The target is dynein regulation protein LC7 from Nitrososphaerota, possibly a single domain of it.

Target sequence: MSEARNYQSICDQIHKLDPKIRFAGIINERGRLIEGGMKSGLTTFSSAKDDEMLFMELVLRVKMRQDFDTQLGKVKFAMALRDKVLEMSFPIDKHVLFVVSESDVDFGVIPKKIIQIIS

Starting minibinder: MALSPEYRQYLLNLVKGSALYRRFLRLRAKASAGPSGLTPEERALYRKVMAILVEAFLVIFGEDPDAEEAIVAQMPGLSPENEERVREQARRKR

This is the structural model for those sequences.
């Protein structure tokens, strides 16, 4: 029997991968955070309203990337390296796993470990 | 009510400026050229592109009481059959 995926455990495992990970959360098809979030004890850089807008945009981008799935295969993840943070998004079920770290994590390693956790 | 009008317009502009929406417009124009305007492969692609667009517009409009009509308004010029397909998906996915 297939068990429901444990999103809280996934988010907890991701936070343990590296102390520089600031956020690990599951965003549903409508851009709402349904599990996980900021690392305990950290303050967010953004307001709750800004987070809502950010989450809606990232879900939109994930859905739009599916246009090329036939030609290129399914997206495993996407990332944006900013001056202050590394943002990473991973399709998971009908959701998006969104992970944010400080910008100096090893972006050649961390996304691969996250893919292994959610596989 | 969930989104400011300005932010909603930003998200609409994001979708409508995408390669996905350009492919929709190109396939729609080709479909409108006549009954044999699309090959079977192009028809399958057109249905896929429309399905992805409905899901994208549901991010923007899915909480609205008028979501179905709002989504149809973003995808004008569909045949009656394709418009009903879009409406049915919007209703099912809300």
């Amino acid at each position: 029997m297939s068990e429901a995926r444990n999103y809280q455990s996934i988010c907890d495992q991701i936070h343990k991968l590296d102390p520089k990970i600031r956020f690990a959360g599951i965003i549903n098809e409508r851009g709402r955070l349904i599990e996980g979030g900021m690392k305990s004890g950290l303050t967010t850089f953004s307001s709750a309203k800004d987070d809502e807008m950010l989450f809606m945009e990232l879900v939109l981008r994930v859905k739009m990337r599916q246009d090329f799935d036939t030609q290129l295969g399914k997206v495993k993840f996407a990332m944006a390296l900013r001056d202050k943070v590394l943002e990473m998004s991973f399709p998971i079920d009908k959701h998006v796993l969104f992970v944010v770290s400080e910008s100096d994590v090893d972006f050649g390693v961390i996304p691969k470990k996250i893919i292994q956790i959610i596989s | 009510m969930a989104l400011s009008p300005e932010y909603r317009q930003y998200l609409l502009n994001l979708v409508k400026g995408s390669a996905l929406y350009r492919r929709f417009l190109r396939l729609r124009a080709k479909a409108s050229a006549g009954p044999s305007g699309l090959t079977p492969e192009e028809r399958a692609l057109y249905r896929k592109v429309m399905a992805i667009l409905v899901e994208a517009f549901l991010v923007i409009f899915g909480e609205d009481p008028d979501a179905e009509e709002a989504i149809v308004a973003q995808m004008p010029g569909l045949s009656p059959e394709n418009e009903e397909r879009v409406r049915e998906q919007a209703r099912r996915k809300r």

All structures and changes in binding described here are computed predictions, not measurements.

## Step 1: L3->Y/L20->Y

Binder L3, in a loop, packs on target M56, while L20 in helix 2 rests against target M64 and D67. The double mutant is classified as affinity-reducing in the prediction, so the starting design remains the incumbent. No reliable pose emerges. Either tyrosine may be too bulky, but their effects cannot be separated.

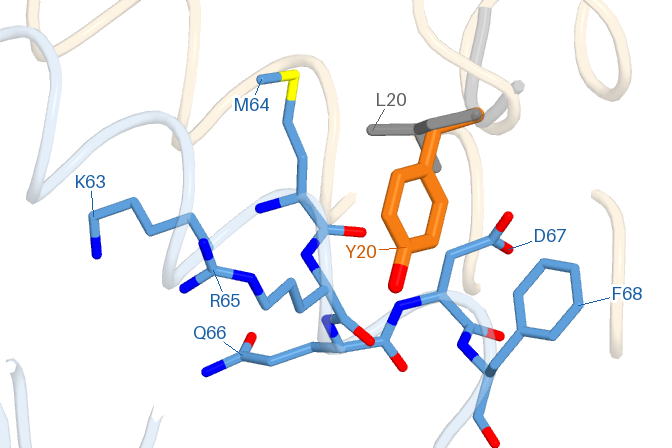
L20->Y overlaid on the earlier pose near target M64 and D67, with the old side chain gray, the new one orange and target residues blue. These views use one predicted model apiece and draw its polar contacts as dashes; only those that persist from model to model count as bonds in the text.

## Step 2: A2->E

Binder loop residue A2 has no steady target contact. For A2->E, the model expects binding to hold, and the incumbent stays. The glutamate only grazes target K49, probably too loosely for the opposite charges to matter, and binder R23 stops packing on target D67.

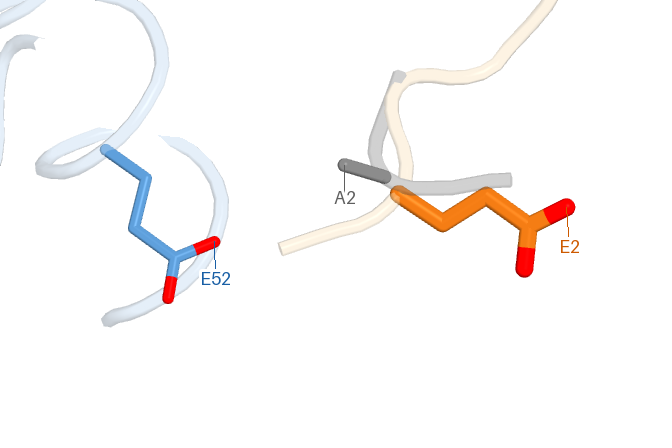
A2->E with target E52.

## Step 3: I52->K/E63->D

Binder I52 in helix 3 packs on target Q66, and loop residue E63 brushes target R30. Predicted binding improves, making this the incumbent. D63 forms a salt bridge with target R32, while K52 just reaches target D67. Binder L14, S18 and A19 gain packing on target L60, M64 and F68 respectively, though some contacts elsewhere are lost. Better charge pairing is a plausible cause, with neither mutation isolated.

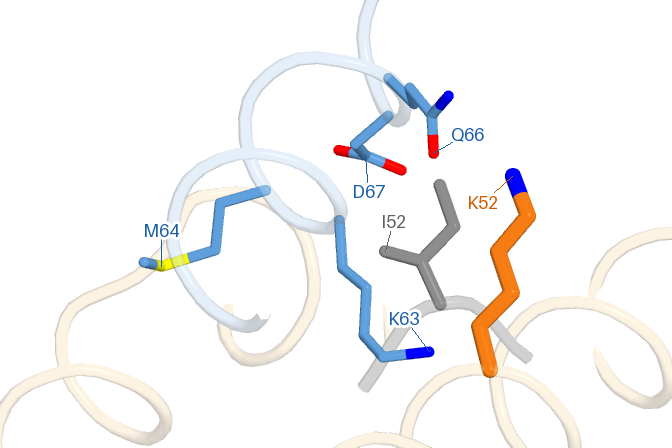
I52->K with target Q66 and D67.

## Step 4: L14->T/R94->G

Binder L14 in helix 1 packs on target L60, R61 and M64, and terminal R94 makes a backbone hydrogen bond to target R30. With both mutations, the complex is predicted to be far less stable, and neither is kept. The pose is uncertain. Threonine may leave the hydrophobic patch underfilled, though glycine could also loosen the tail.

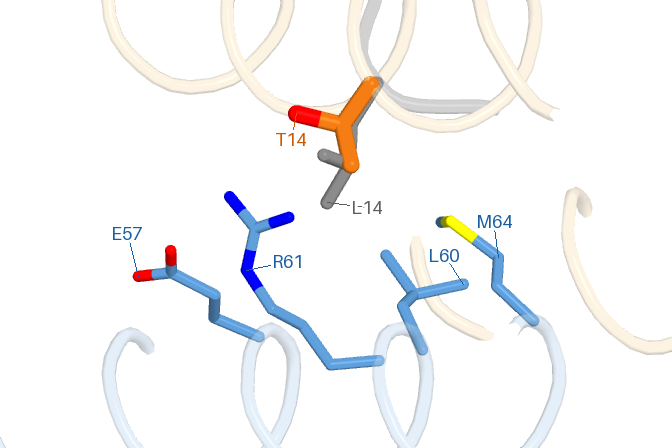
L14->T with target L60, R61 and M64.

## Step 5: L3->I

Binder L3 packs on target M56 alone. When it comes to L3->I, modelled binding gets better, and the mutation joins the incumbent. Isoleucine touches target E52 and M53 as well as M56, suggesting that its branched shape suits this methionine-rich surface.

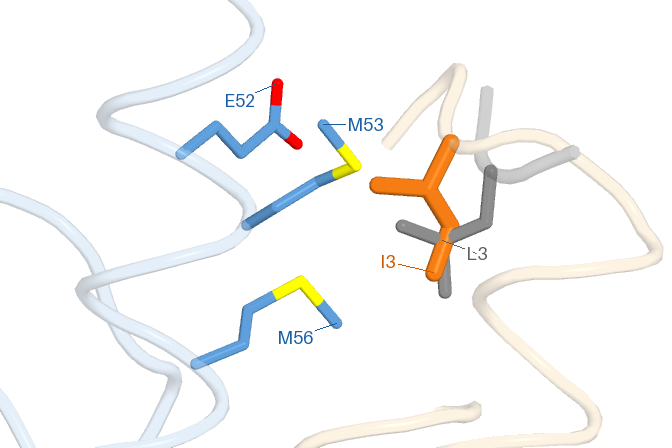
L3->I with target E52, M53 and M56.

## Step 6: L11->R/R94->Y

Binder L11 in helix 1 packs on target M56, E57 and L60, while R94 now only skims target R30. The variant shows greatly reduced predicted binding and is dropped. It has no dependable pose. Burying a charge against methionine and leucine is the likelier problem, although R94->Y may contribute.

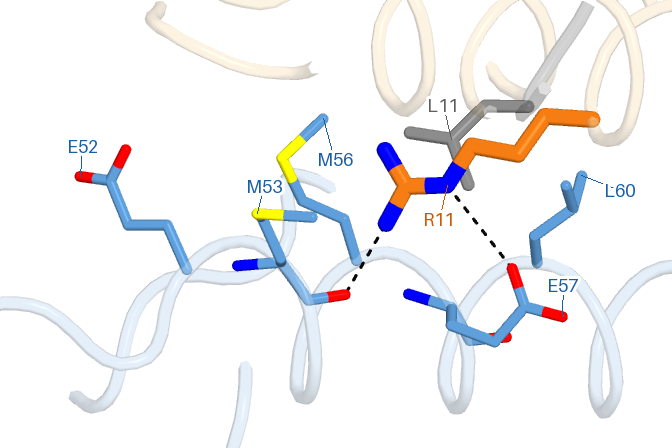
L11->R with target M56, E57 and L60.

## Step 7: K52->L

In the incumbent, binder K52 has settled into a salt bridge with target D67. The prediction classes K52->L as affinity-reducing, so lysine stays. Leucine makes no lasting target contact, which suggests that the charge pair is what makes this position useful.

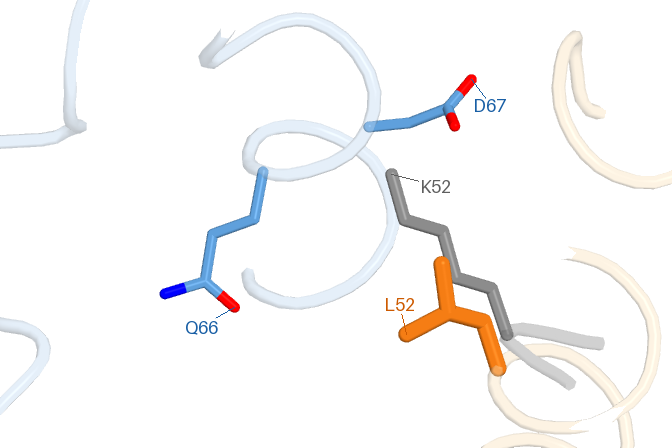
K52->L with target Q66 and D67.

## Step 8: L20->F

Binder L20 now packs only on target D67. For L20->F, the model expects binding to hold, leaving the incumbent in place. Phenylalanine keeps that contact, while binder V59 loses its packing on target K63. A ring is tolerated here but apparently gains little against an aspartate.

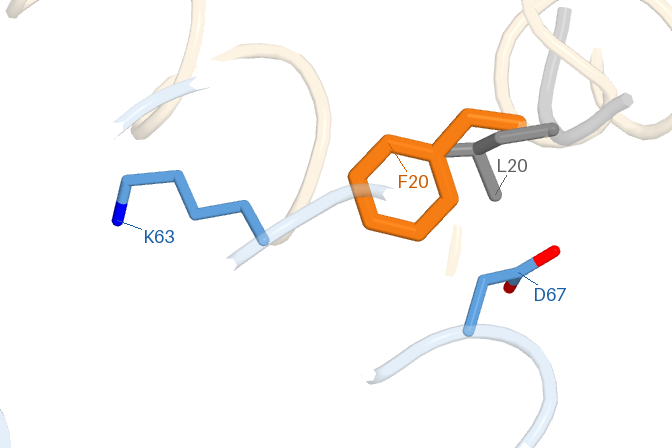
L20->F with target K63 and D67.

## Step 9: L20->T

The same binder leucine, against target D67, becomes small and polar. Predicted binding is essentially unaffected, and L20 stays. T20 hydrogen-bonds to D67 through both side chain and backbone, but binder R23 loses its salt bridge to that residue, and the contact between binder V59 and target K63 goes too. Gains and losses may cancel.

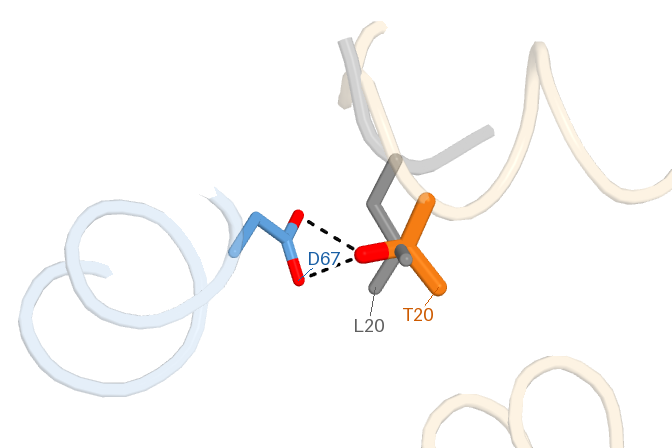
L20->T with target D67.

## Step 10: Y10->L

Binder Y10 in helix 1 packs on target E57 and hydrogen-bonds to it. Assuming the binder acquires Y10->L, the modelled complex is far less stable, so tyrosine is retained. Leucine has no steady contact with the target, presumably because it lacks both the ring's reach and the hydroxyl.

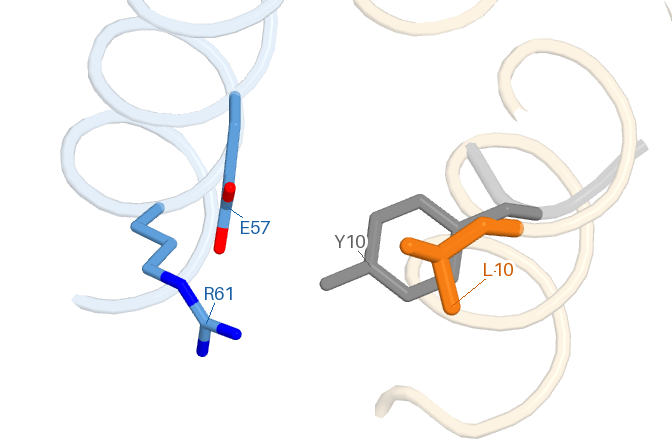
Y10->L with target E57 and R61.

## Step 11: R28->A

Binder R28 in helix 2 makes no steady target contact. With R28->A, computed binding stays about where it was, and the incumbent stands. Alanine makes no contact either, as expected for a position outside the interface.

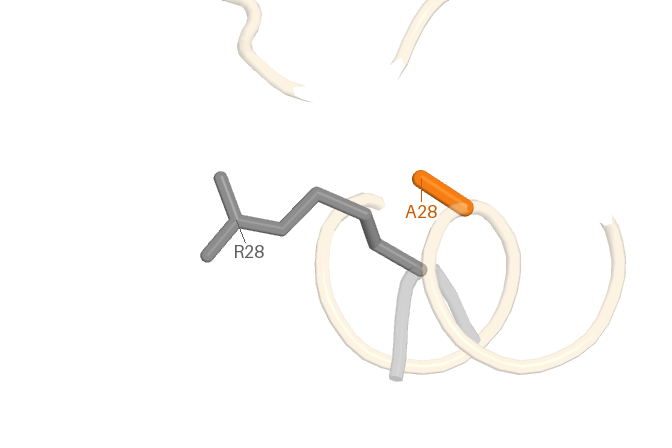
R28->A, with no target residue close enough to draw.

## Step 12: R23->F/V59->I

Binder R23 in helix 2 forms a salt bridge with target D67, and V59 in helix 3 packs on target M56, L60 and K63. This variant shows much weaker predicted binding and is set aside. No trustworthy pose is found. Phenylalanine cannot supply the charge pair, and isoleucine may crowd a snug site; either could be responsible.

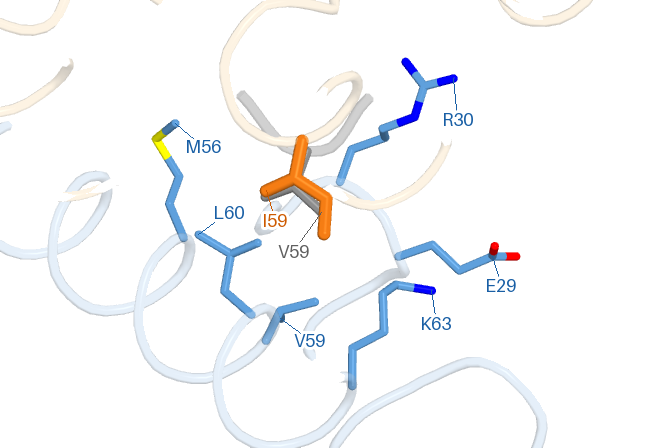
V59->I with target M56, L60 and K63.

## Step 13: A2->D/Y10->I/S18->F/A56->S

Binder A2 lightly touches target K49 and E52, and Y10 bonds to target E57. Binder loop residue S18 packs on target M64, and A56 in helix 3 grazes target L60 and K63. The mutant is predicted to be strongly affinity-reducing and is not kept. Its pose is unresolved. Losing Y10 could suffice, given step 10, but the other mutations are not cleared.

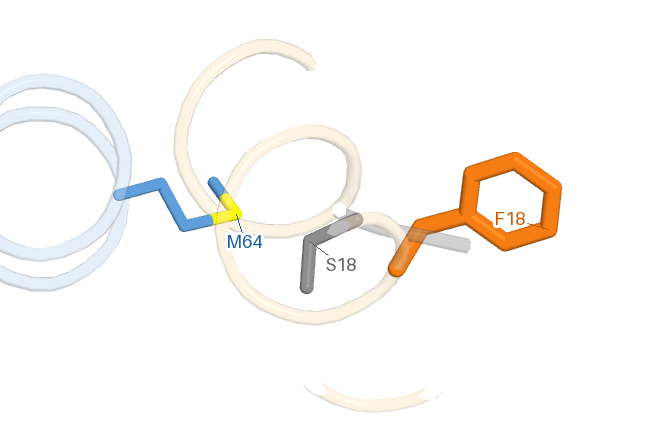
S18->F overlaid on the earlier pose beside target M64.

## Step 14: Y7->A/Y10->L/L11->F/S18->P

Binder Y7 in helix 1 packs on target M53 and hydrogen-bonds to its backbone and to target E57. Binder Y10 also holds E57, L11 covers target M56, E57 and L60, and S18 meets target M64. The model expects binding to fall sharply, so the incumbent is unchanged. No convincing pose results. The set includes Y10->L, already costly alone, so it says little about the rest.

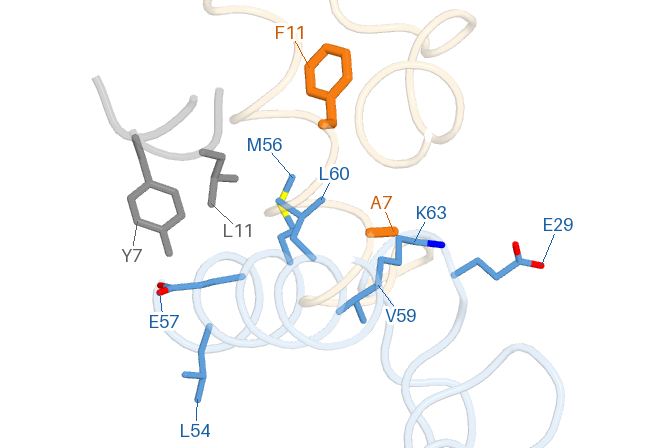
L11->F and Y7->A overlaid on the earlier pose near target M56, E57 and L60.

## Step 15: Y7->R/E55->D

Binder Y7 contacts target M53 and E57, while E55 in helix 3 sits near the like-charged target E29. Predicted binding improves, and the pair enters the incumbent. R7 gives up the tyrosine's hydrogen bonds but forms a salt bridge with target D50 and still packs on M53, as binder Y10 and L11 now do too. D55 brushes target K63. The new bridge, added packing or eased repulsion could each explain the gain.

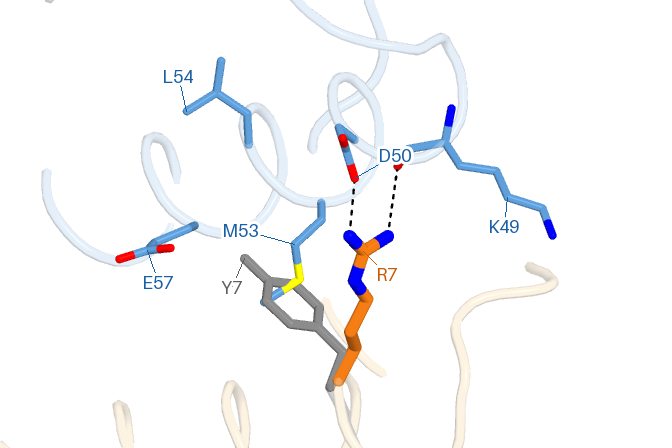
Y7->R with target D50, M53 and E57.

## Step 16: A2->G/A19->Q/V59->I/K93->R

Binder A2 grazes target E52, A19 in helix 2 packs on target F68, and V59 packs on target R30, M56, L60 and K63. In helix 5, binder K93 makes a backbone hydrogen bond to R30. With these mutations, the complex is expected to be far less stable, and they are discarded.

G2 remains peripheral, Q19 still meets F68, and R93 adds a salt bridge to target E29. However, I59 loses R30, and binder K52 loses its bridge to target D67. V59->I is suspect because it also appears in step 12, though it is never tested alone.

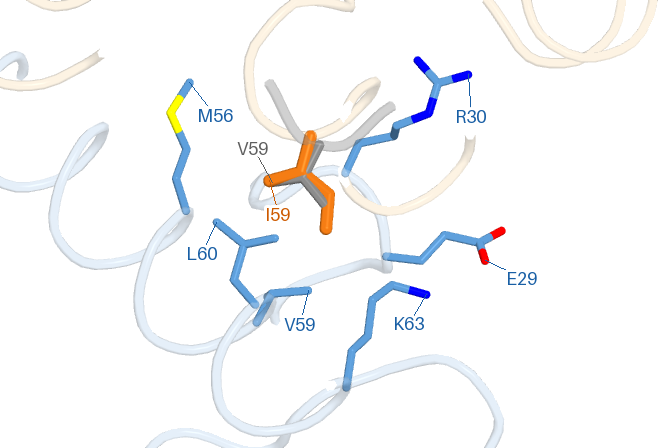
V59->I with target R30, M56, L60 and K63.

## Step 17: G37->N/L45->Q/V49->A/A90->V

Binder G37 lies in a loop, L45 and V49 in helix 3, and A90 in helix 5, none in steady contact with the target. Modelled binding gets better, and this becomes the incumbent. The replacements make no steady contact either, so the interface does not explain the gain; an effect on the binder's fold is possible.

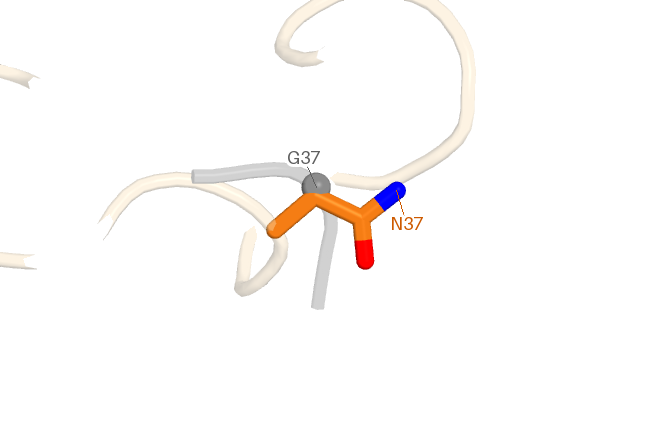
G37->N, with no target residue near enough to show.

## What the predictions favor

The best design comes from step 17 and also carries the mutations of steps 3, 5 and 15. It has a confidently modelled interface and is predicted to bind far better than the start.

Final sequence: MAISPERRQYLLNLVKGSALYRRFLRLRAKASAGPSNLTPEERAQYRKAMAKLVDAFLVIFGDDPDAEEAIVAQMPGLSPENEERVREQVRRKR

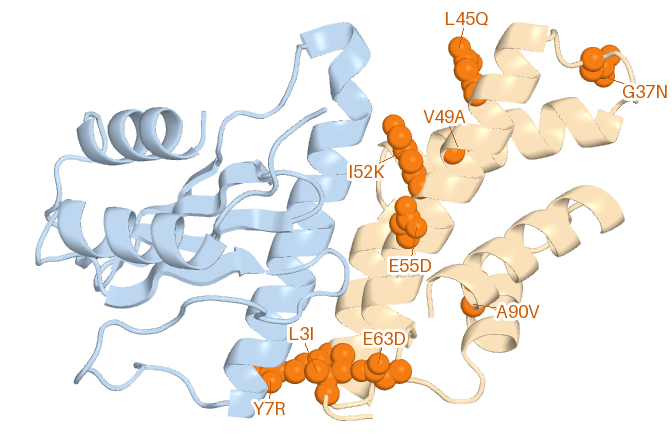
The final complex, with the target pale blue, the binder pale orange and side chains that differ from the start as orange spheres.

The predictions favor a hydrophobic center, with binder I3, L11, L14, V15, V59 and I60 covering target M53, M56 and L60. Beside it, binder S18 and A19 meet target M64 and F68. Position 10 favors tyrosine, which in the final model hydrogen-bonds to target E57 and R61.

Around that center, complementary charges are favored: binder R7 for target D50, R23 and K52 for target D67, and D63 for target R32. Binder L58 and the K93 backbone engage target R30. Binder D55 still lies near target E29, an unresolved like-charge pairing, while positions 2, 20 and 28 tolerate the single substitutions tried.

The clearest things to avoid are replacing Y10 or K52 with leucine. Polar or charged residues at binder positions 11 and 14, loss of R23 and a larger side chain at 59 also look risky, though that evidence comes only from combined mutations.